Student: Which surface of the target does this nanobody cover? The target is coenzyme PQQ synthesis protein D (PqqD) from Eubacteriales, possibly just one domain of it.

Target sequence: MDKFARQIIYSNNNVNKFFLSPYIDIEIGDDGIIVERSDDGKFIMLGNHDTSSMLRILRDLREGVTFDELKKKVEIELNEEDALTWIRALYQKGIIE

Starting nanobody: QVQLQESGGGLVQAGGSLRLSCAASGRTFSINAMGWFRQAPGKEREFVTAIRRSDGSTNYADSVKGRFTISRDNAKNTAYLQMNSLKPEDTAVYYCAGSLFVSTSGDFDPDYWGQGTQVTVSS

Computed backbone of the complex, before any changes:
Amino acid sequence: MDKFARQIIYSNNNVNKFFLSPYIDIEIGDDGIIVERSDDGKFIMLGNHDTSSMLRILRDLREGVTFDELKKKVEIELNEEDALTWIRALYQKGIIE
Amino acid sequence: QVQLQESGGGLVQAGGSLRLSCAASGRTFSINAMGWFRQAPGKEREFVTAIRRSDGSTNYADSVKGRFTISRDNAKNTAYLQMNSLKPEDTAVYYCAGSLFVSTSGDFDPDYWGQGTQVTVSS
Repeated sequence: MDKFARQIIYSNNNVNKFFLSPYIDIEIGDDGIIVERSDDGKFIMLGNHDTSSMLRILRDLREGVTFDELKKKVEIELNEEDALTWIRALYQKGIIE
Repeated sequence: QVQLQESGGGLVQAGGSLRLSCAASGRTFSINAMGWFRQAPGKEREFVTAIRRSDGSTNYADSVKGRFTISRDNAKNTAYLQMNSLKPEDTAVYYCAGSLFVSTSGDFDPDYWGQGTQVTVSS
């Protein structure tokens, strides 16, 4: 079982929520939200998503959300399959944990 | 959902040229880099080239530098691969790919894949 699948199980059983990584700083750039990891200096750009909606989702992630909550929030902006792809990418890139 | 559709593949003589297109549909505003991989029979899929949405910067595999050119049309959400001076070893299925995120390291790590288009270069 990969790490992402394990994290989903833990989140849905109220063991853990998904959180924005504590090493992540967020700023608004010319092409959207810029995410910087303070622990390794890399920049990850979120692209030209609807900035206000994505910032609200990132704010909710600071306080923690279950996978089901996160999926529902992202699905408002994307469809179901694209939402899963987006969340998995955030996890794999270390933006959420 | 986001979908990527390749076109422009086919049979061409060595030394010839082909232009591949990759049209992105769906919520394409989430695609921040597009590019191409290829896979020859019995080999692992390999990176060919990528282009960033924000600044148009490009990266090429050494094996195609100087012969292949990637470009894109943001209004059409389409990437193009111009392949010149084709060689038999360029024969492969070419896959368009797209990533949600761009890193400062320049790595291309796709989240979406097309179905592939066959390019065959005869000697």

Tutor: It covers a strand and its flanking loops, from F43 to H49, and a mostly helical stretch from E77 to K93. The binder reaches these mainly through CDR3, along with CDR1 and its N-terminus. Numbering is sequential along each chain, with no antibody scheme. All structures and outcomes here come from computer prediction, with no experiment behind them.

Student: Each variant is compared with the reference, the best design so far. What is the expected outcome of L100E with F101L, in CDR3?

Tutor: Binding is predicted to diminish. In the reference, binder L100 rests on target T85 and W86, while F101 lies among target I44, L46, A89, L90 and K93. The variant has no reliable pose. A charge may suit this greasy surface poorly, but the pair cannot show which change is responsible.

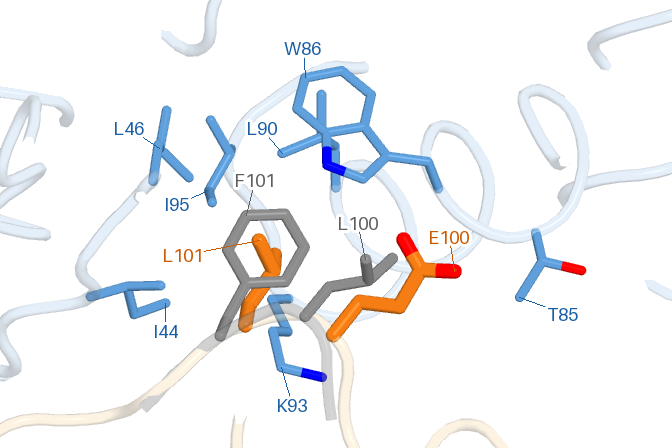
L100E and F101L near target I44, L46, T85, W86 and K93, with old side chains gray, new ones orange and target residues blue. Only one of the repeated predictions is pictured each time, with dashes for its possible hydrogen bonds; the text counts only contacts that most of the models share.

Student: Would F101L alone make the binder better?

Tutor: Probably not; it looks worse, again with an uncertain pose. Leucine is hydrophobic but smaller than phenylalanine, so in this design it may fill the patch around target L46 and L90 less well.

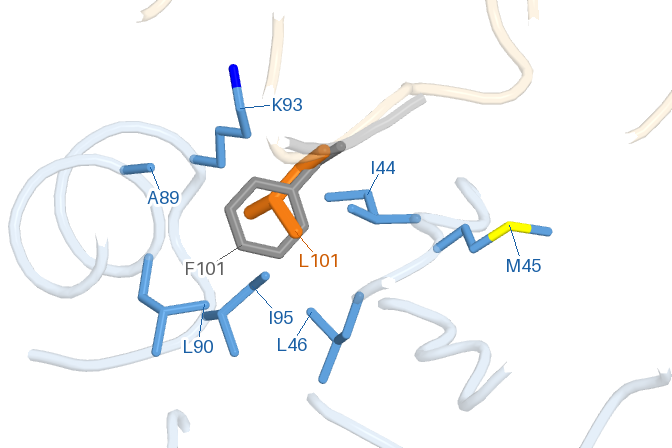
F101L beside target I44, L46, A89, L90 and K93.

Student: Does Y112E, in CDR3, hurt or help?

Tutor: It is predicted to hurt. Binder Y112 hydrogen-bonds to target D82 and leans against D82 and T85. The variant cannot be placed reliably, but trading that ring for a negative charge near an aspartate is plausibly unfavorable.

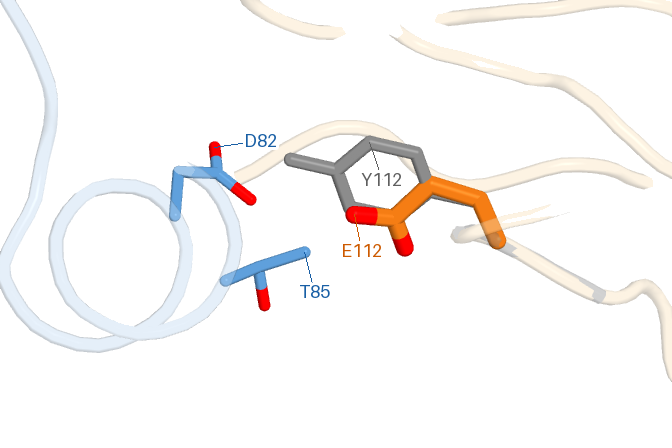
Y112E laid onto the earlier design's pose, with target D82 and T85.

Student: I need a binder at least as good as the reference. Does D111S clear that bar?

Tutor: Yes, it roughly matches it in the prediction, though its pose is uncertain. Binder D111, in CDR3, only grazes target T85, A89 and K93, so there may be little to lose. The reference stays.

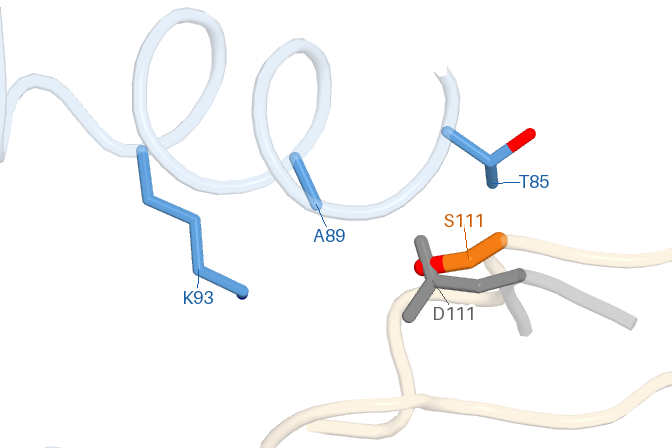
D111S near target T85, A89 and K93.

Student: What should I expect from F101P with Y112F?

Tutor: The predicted binding is weaker, and there is no dependable pose. Proline removes the large ring from the hydrophobic patch and constrains the loop, while phenylalanine lacks the hydroxyl that bonds to target D82. Either could matter.

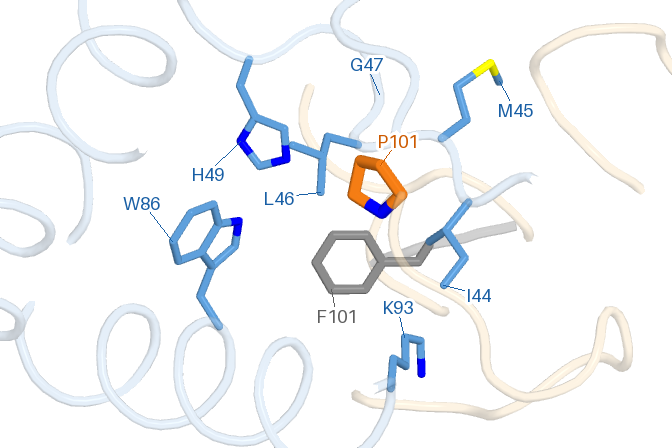
F101P laid onto the earlier design's pose, near target I44, L46, W86 and K93.

Student: Would S54Y in CDR2, with T104S in CDR3, improve the binder?

Tutor: Probably, yes, and this becomes the reference. Binder S54 hardly reaches target D31 and M45, whereas tyrosine settles against both. S104 keeps threonine's contact with target F43 and its hydrogen bonds to that residue's backbone. The added tyrosine surface is a plausible cause, though neither change is tested alone.

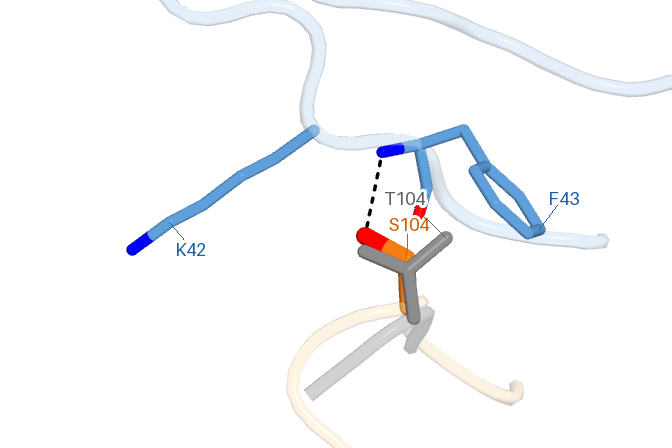
T104S beside target K42 and F43.

Student: On this reference, does F101L hurt or help?

Tutor: It is predicted to help, and is carried forward. Leucine keeps the ring's contacts with target I44, L46, A89, L90 and K93 but gives up W86, and binder R27 leaves target L78. Those losses don't explain a gain. The same change looks worse in the starting design, so its effect evidently depends on the surrounding sequence.

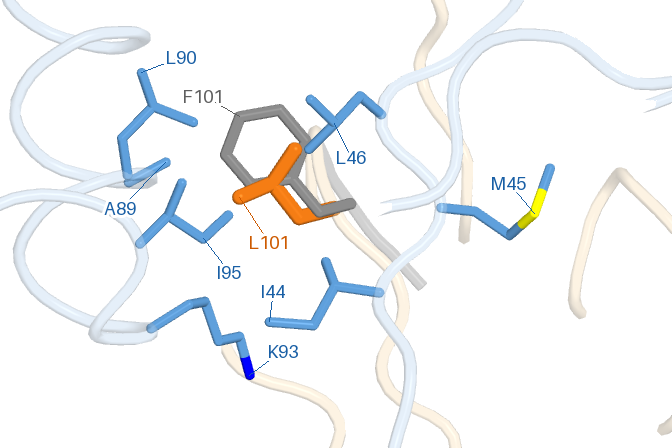
F101L among target I44, L46, A89, L90 and K93.

Student: Is F29P, in CDR1, at least as good as the reference?

Tutor: No, it is expected to fall short. Binder F29 touches target H49 in the starting design, but now nestles among M54, E77, L78 and W86. Proline reaches only L78 and D82, probably leaving that largely hydrophobic pocket underfilled.

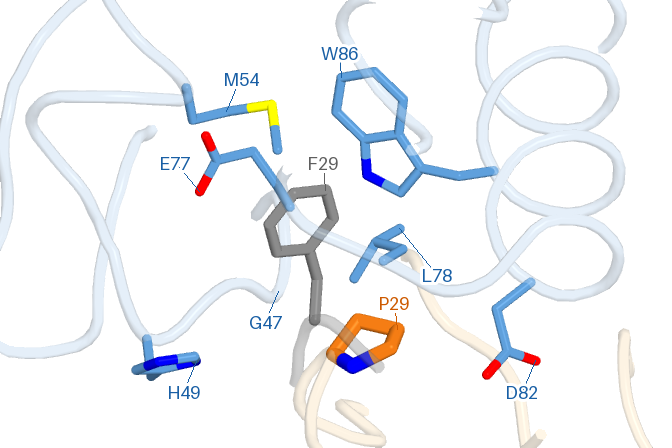
F29P near target M54, E77, L78, D82 and W86.

Student: What is the likely outcome of L100T?

Tutor: The predicted binding is much weaker, with no trustworthy pose. Threonine is shorter and more polar than leucine, and presumably cannot cover target T85 and W86 as well.

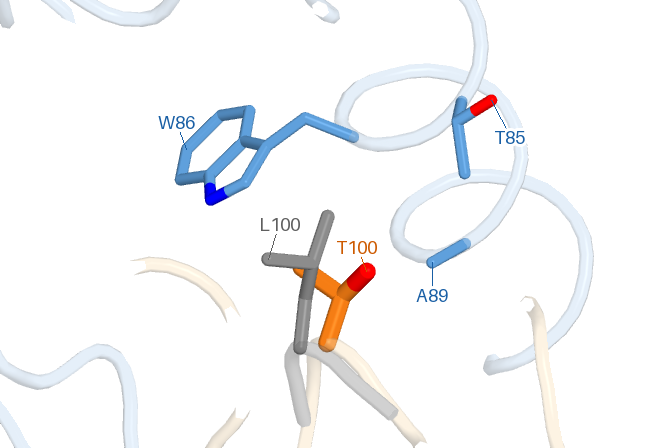
L100T beside target T85, W86 and A89.

Student: Would T28E, in CDR1, make the binder better?

Tutor: Probably not; it looks far worse. Binder T28 only brushes target L78, and glutamate only brushes H49. Binder V2 also loses its packing against target D82, and F29 against E77. Repulsion from this acidic region may shift the loop, though the slight contacts at 28 don't account for the drop.

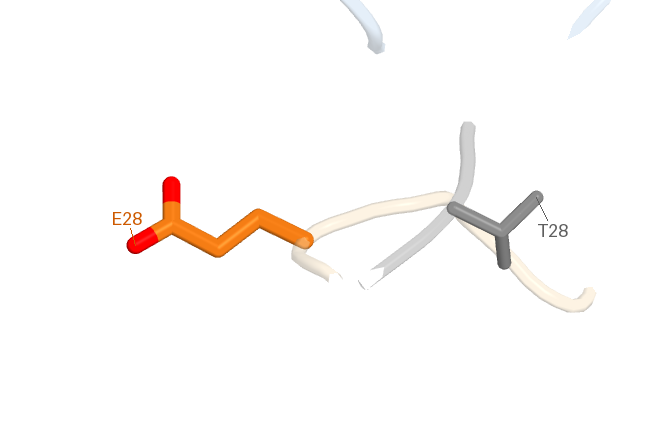
T28E with the old binder laid onto the new pose, and no target residue close enough to draw.

Student: Do F29V and L101K together hurt or help?

Tutor: They are predicted to hurt badly, and the pose becomes uncertain. Valine offers less bulk to the pocket at target M54 and W86, while lysine brings positive charge to the hydrophobic patch beside target K93. Their effects cannot be separated.

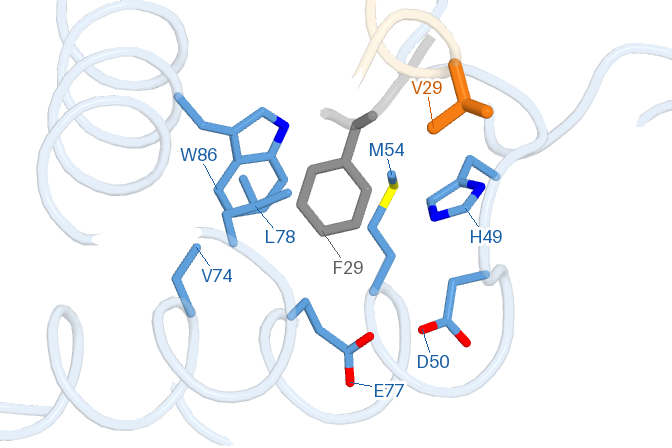
F29V laid onto the earlier design's pose, near target M54, E77, L78 and W86.

Student: Does F29N at least match the reference?

Tutor: No, it falls far short in the prediction. Asparagine leaves the pocket and just skims target N48. Binder R27 moves from target E77 to N79 and E81, and V2 loses its hold on D82. As with proline, this suggests the large hydrophobic ring anchors CDR1.

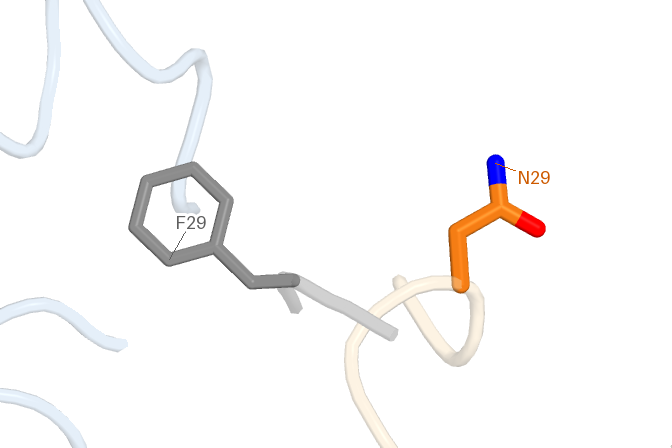
F29N with the old binder laid onto the new pose, and no target residue near enough to show.

Student: What is the expected outcome of S99E, in CDR3?

Tutor: Binding is predicted to improve, so this variant becomes the reference. Serine makes no lasting contact, while glutamate forms a salt bridge with target K93, replacing the one from binder D109. Binder L101 loses target I44 but gains a backbone hydrogen bond to K93, and binder N32 and S105 now touch target M45 and K42, respectively. The new charge pairing may seat the loop better.

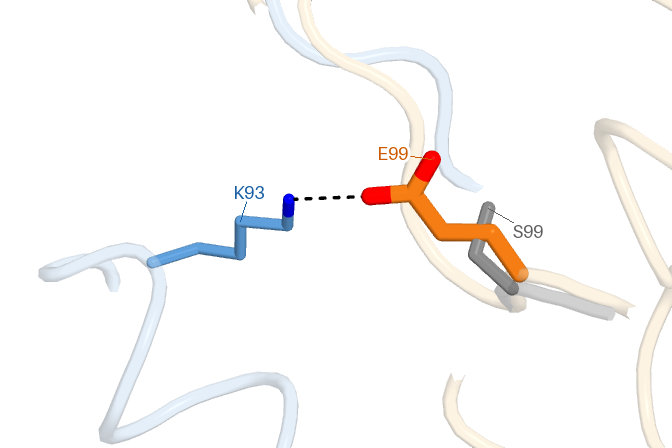
S99E with target K93.

Student: Would T28V with N32V, both in CDR1, be an improvement?

Tutor: Probably not; it looks much worse. Position 28 stays marginal, near target H49 and L78. Binder N32 hydrogen-bonds to the backbone of target M45 and L46; valine still touches M45 but cannot make those bonds. Binder S30 also loses its bond to target N48, although F29 gains contact with G47 and R53 a salt bridge with D31. I suspect the lost hydrogen bonds, but neither change is isolated.

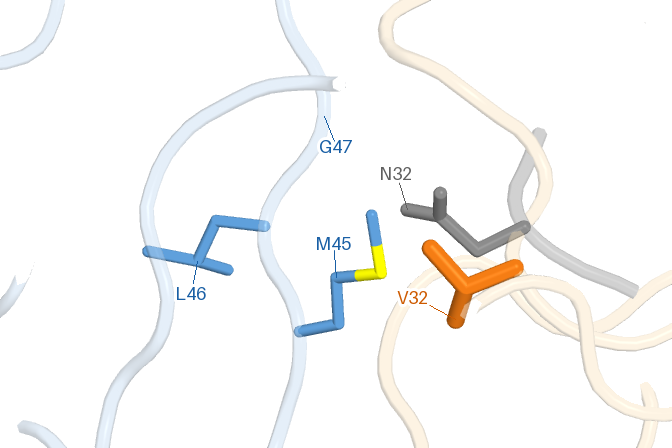
N32V beside target M45, L46 and G47.

Student: Does R53I, in CDR2, hurt or help?

Tutor: It is predicted to help, and joins the reference. Arginine only grazes target D31 and N48, and isoleucine has no persistent contact. The gains lie in CDR1: binder R27 forms a salt bridge with target D50, while F29 touches D50 and hydrogen-bonds through its backbone to H49. The benefit therefore seems indirect, perhaps from letting that loop settle.

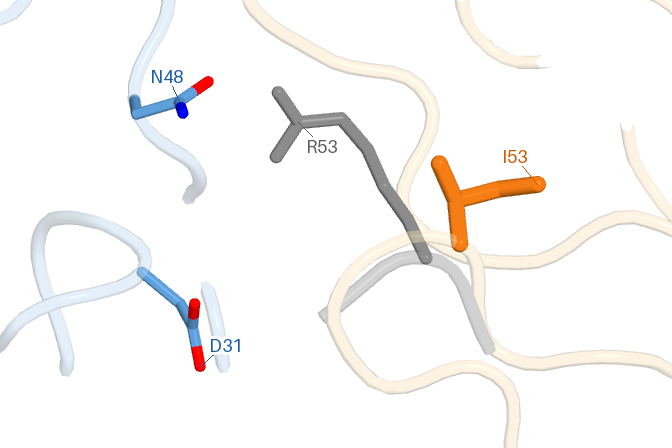
R53I near target D31 and N48.

Student: Is S104K at least as good as the reference?

Tutor: No, it is expected to fall well short. Lysine keeps the backbone-to-backbone bond with target F43 but loses serine's side-chain bond and close fit there. Binder Y54 also loses F43, N32 loses M45, and S30 loses its bond to H49. A long, positive side chain probably fits poorly next to target K42.

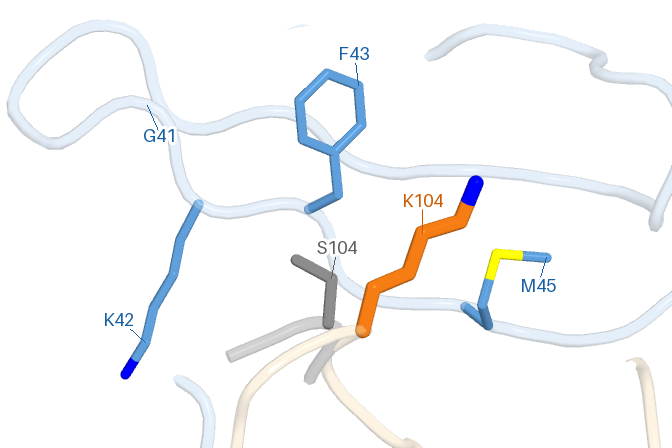
S104K near target G41, K42, F43 and M45.

Student: What should I expect from S104I?

Tutor: Binding is expected to diminish. Isoleucine keeps the backbone pairing and still touches target F43, but has no hydroxyl to bond to it. Binder Y54 loses F43, S105 loses K42, and F29 loses its bond to H49. Serine and threonine both make the bond that lysine and isoleucine lack, which suggests a small hydroxyl side chain suits this spot.

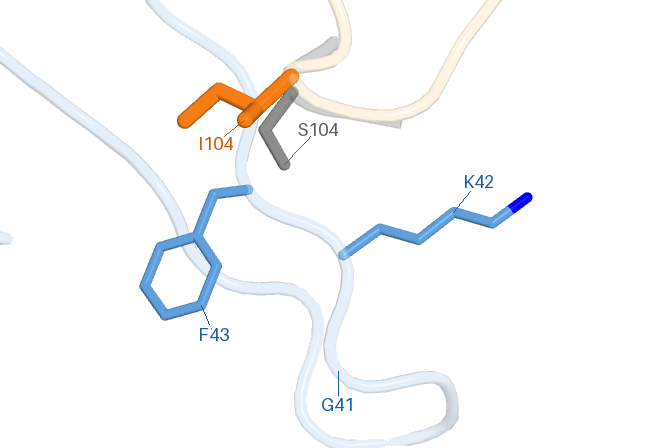
S104I near target G41, K42 and F43.

Student: Would R27L, in CDR1, make the binder better?

Tutor: Probably not; it looks far worse. Binder R27 forms salt bridges with target D50 and E77 and bonds to the E77 backbone, whereas leucine holds nothing steadily. Binder F29 slips from D50 and M54 toward H49. New contacts from binder Q1 to target E81 and Y112 to D82 apparently don't replace the charge pairing.

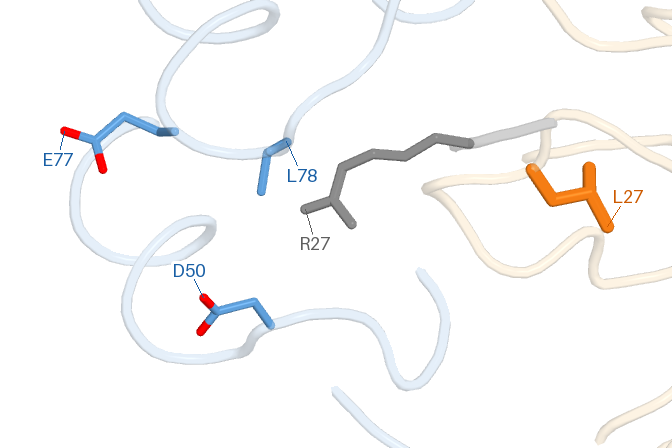
R27L near target D50, E77 and L78.

Student: Does E99S hurt or help?

Tutor: It is predicted to hurt greatly, leaving no reliable pose. Restoring serine removes the carboxylate that pairs with target K93, which supports the idea that this salt bridge steadies CDR3.

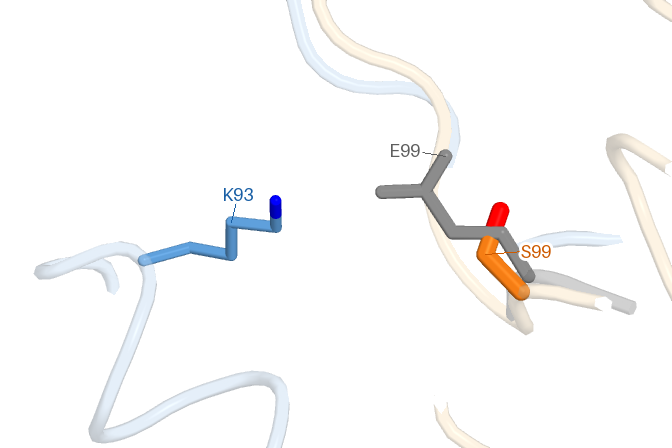
E99S with target K93.

Student: Which design is best overall?

Tutor: The one carrying R53I, S54Y, S99E, F101L and T104S. It is predicted to bind far better than the start, with a confidently modelled interface.

Its sequence: QVQLQESGGGLVQAGGSLRLSCAASGRTFSINAMGWFRQAPGKEREFVTAIRIYDGSTNYADSVKGRFTISRDNAKNTAYLQMNSLKPEDTAVYYCAGELLVSSSGDFDPDYWGQGTQVTVSS

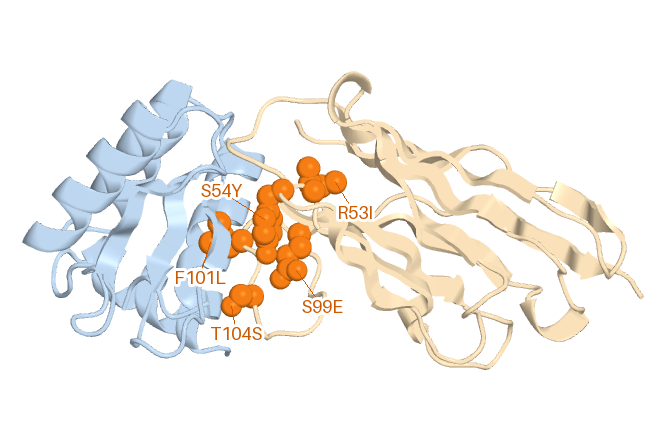
The whole final complex, with the target pale blue, the binder pale orange and side chains that differ from the start as orange spheres.

Student: So what does this target want from a binder?

Tutor: The predictions favor hydrophobic anchors bordered by matched charges. Binder F29 fills the pocket at target M54, L78 and W86, and L100 covers T85 and W86. Position 101 takes a sizeable hydrophobic residue against target L46, A89 and L90, leucine or phenylalanine depending on context. At the edges, binder R27 pairs with target D50 and E77, and E99 with K93.

Along the target's strand, they favor backbone pairing from binder V102 and S104, a small hydroxyl side chain at 104, and probably N32's hydrogen bonds and Y54 against F43 and M45. Binder Y112 supplies a bond to target D82, and isoleucine is preferred over arginine at 53.

They argue against smaller or polar replacements at 29 and 100, glutamate at 28 or 112, bulky side chains at 104, and removing the charge at 27 or 99.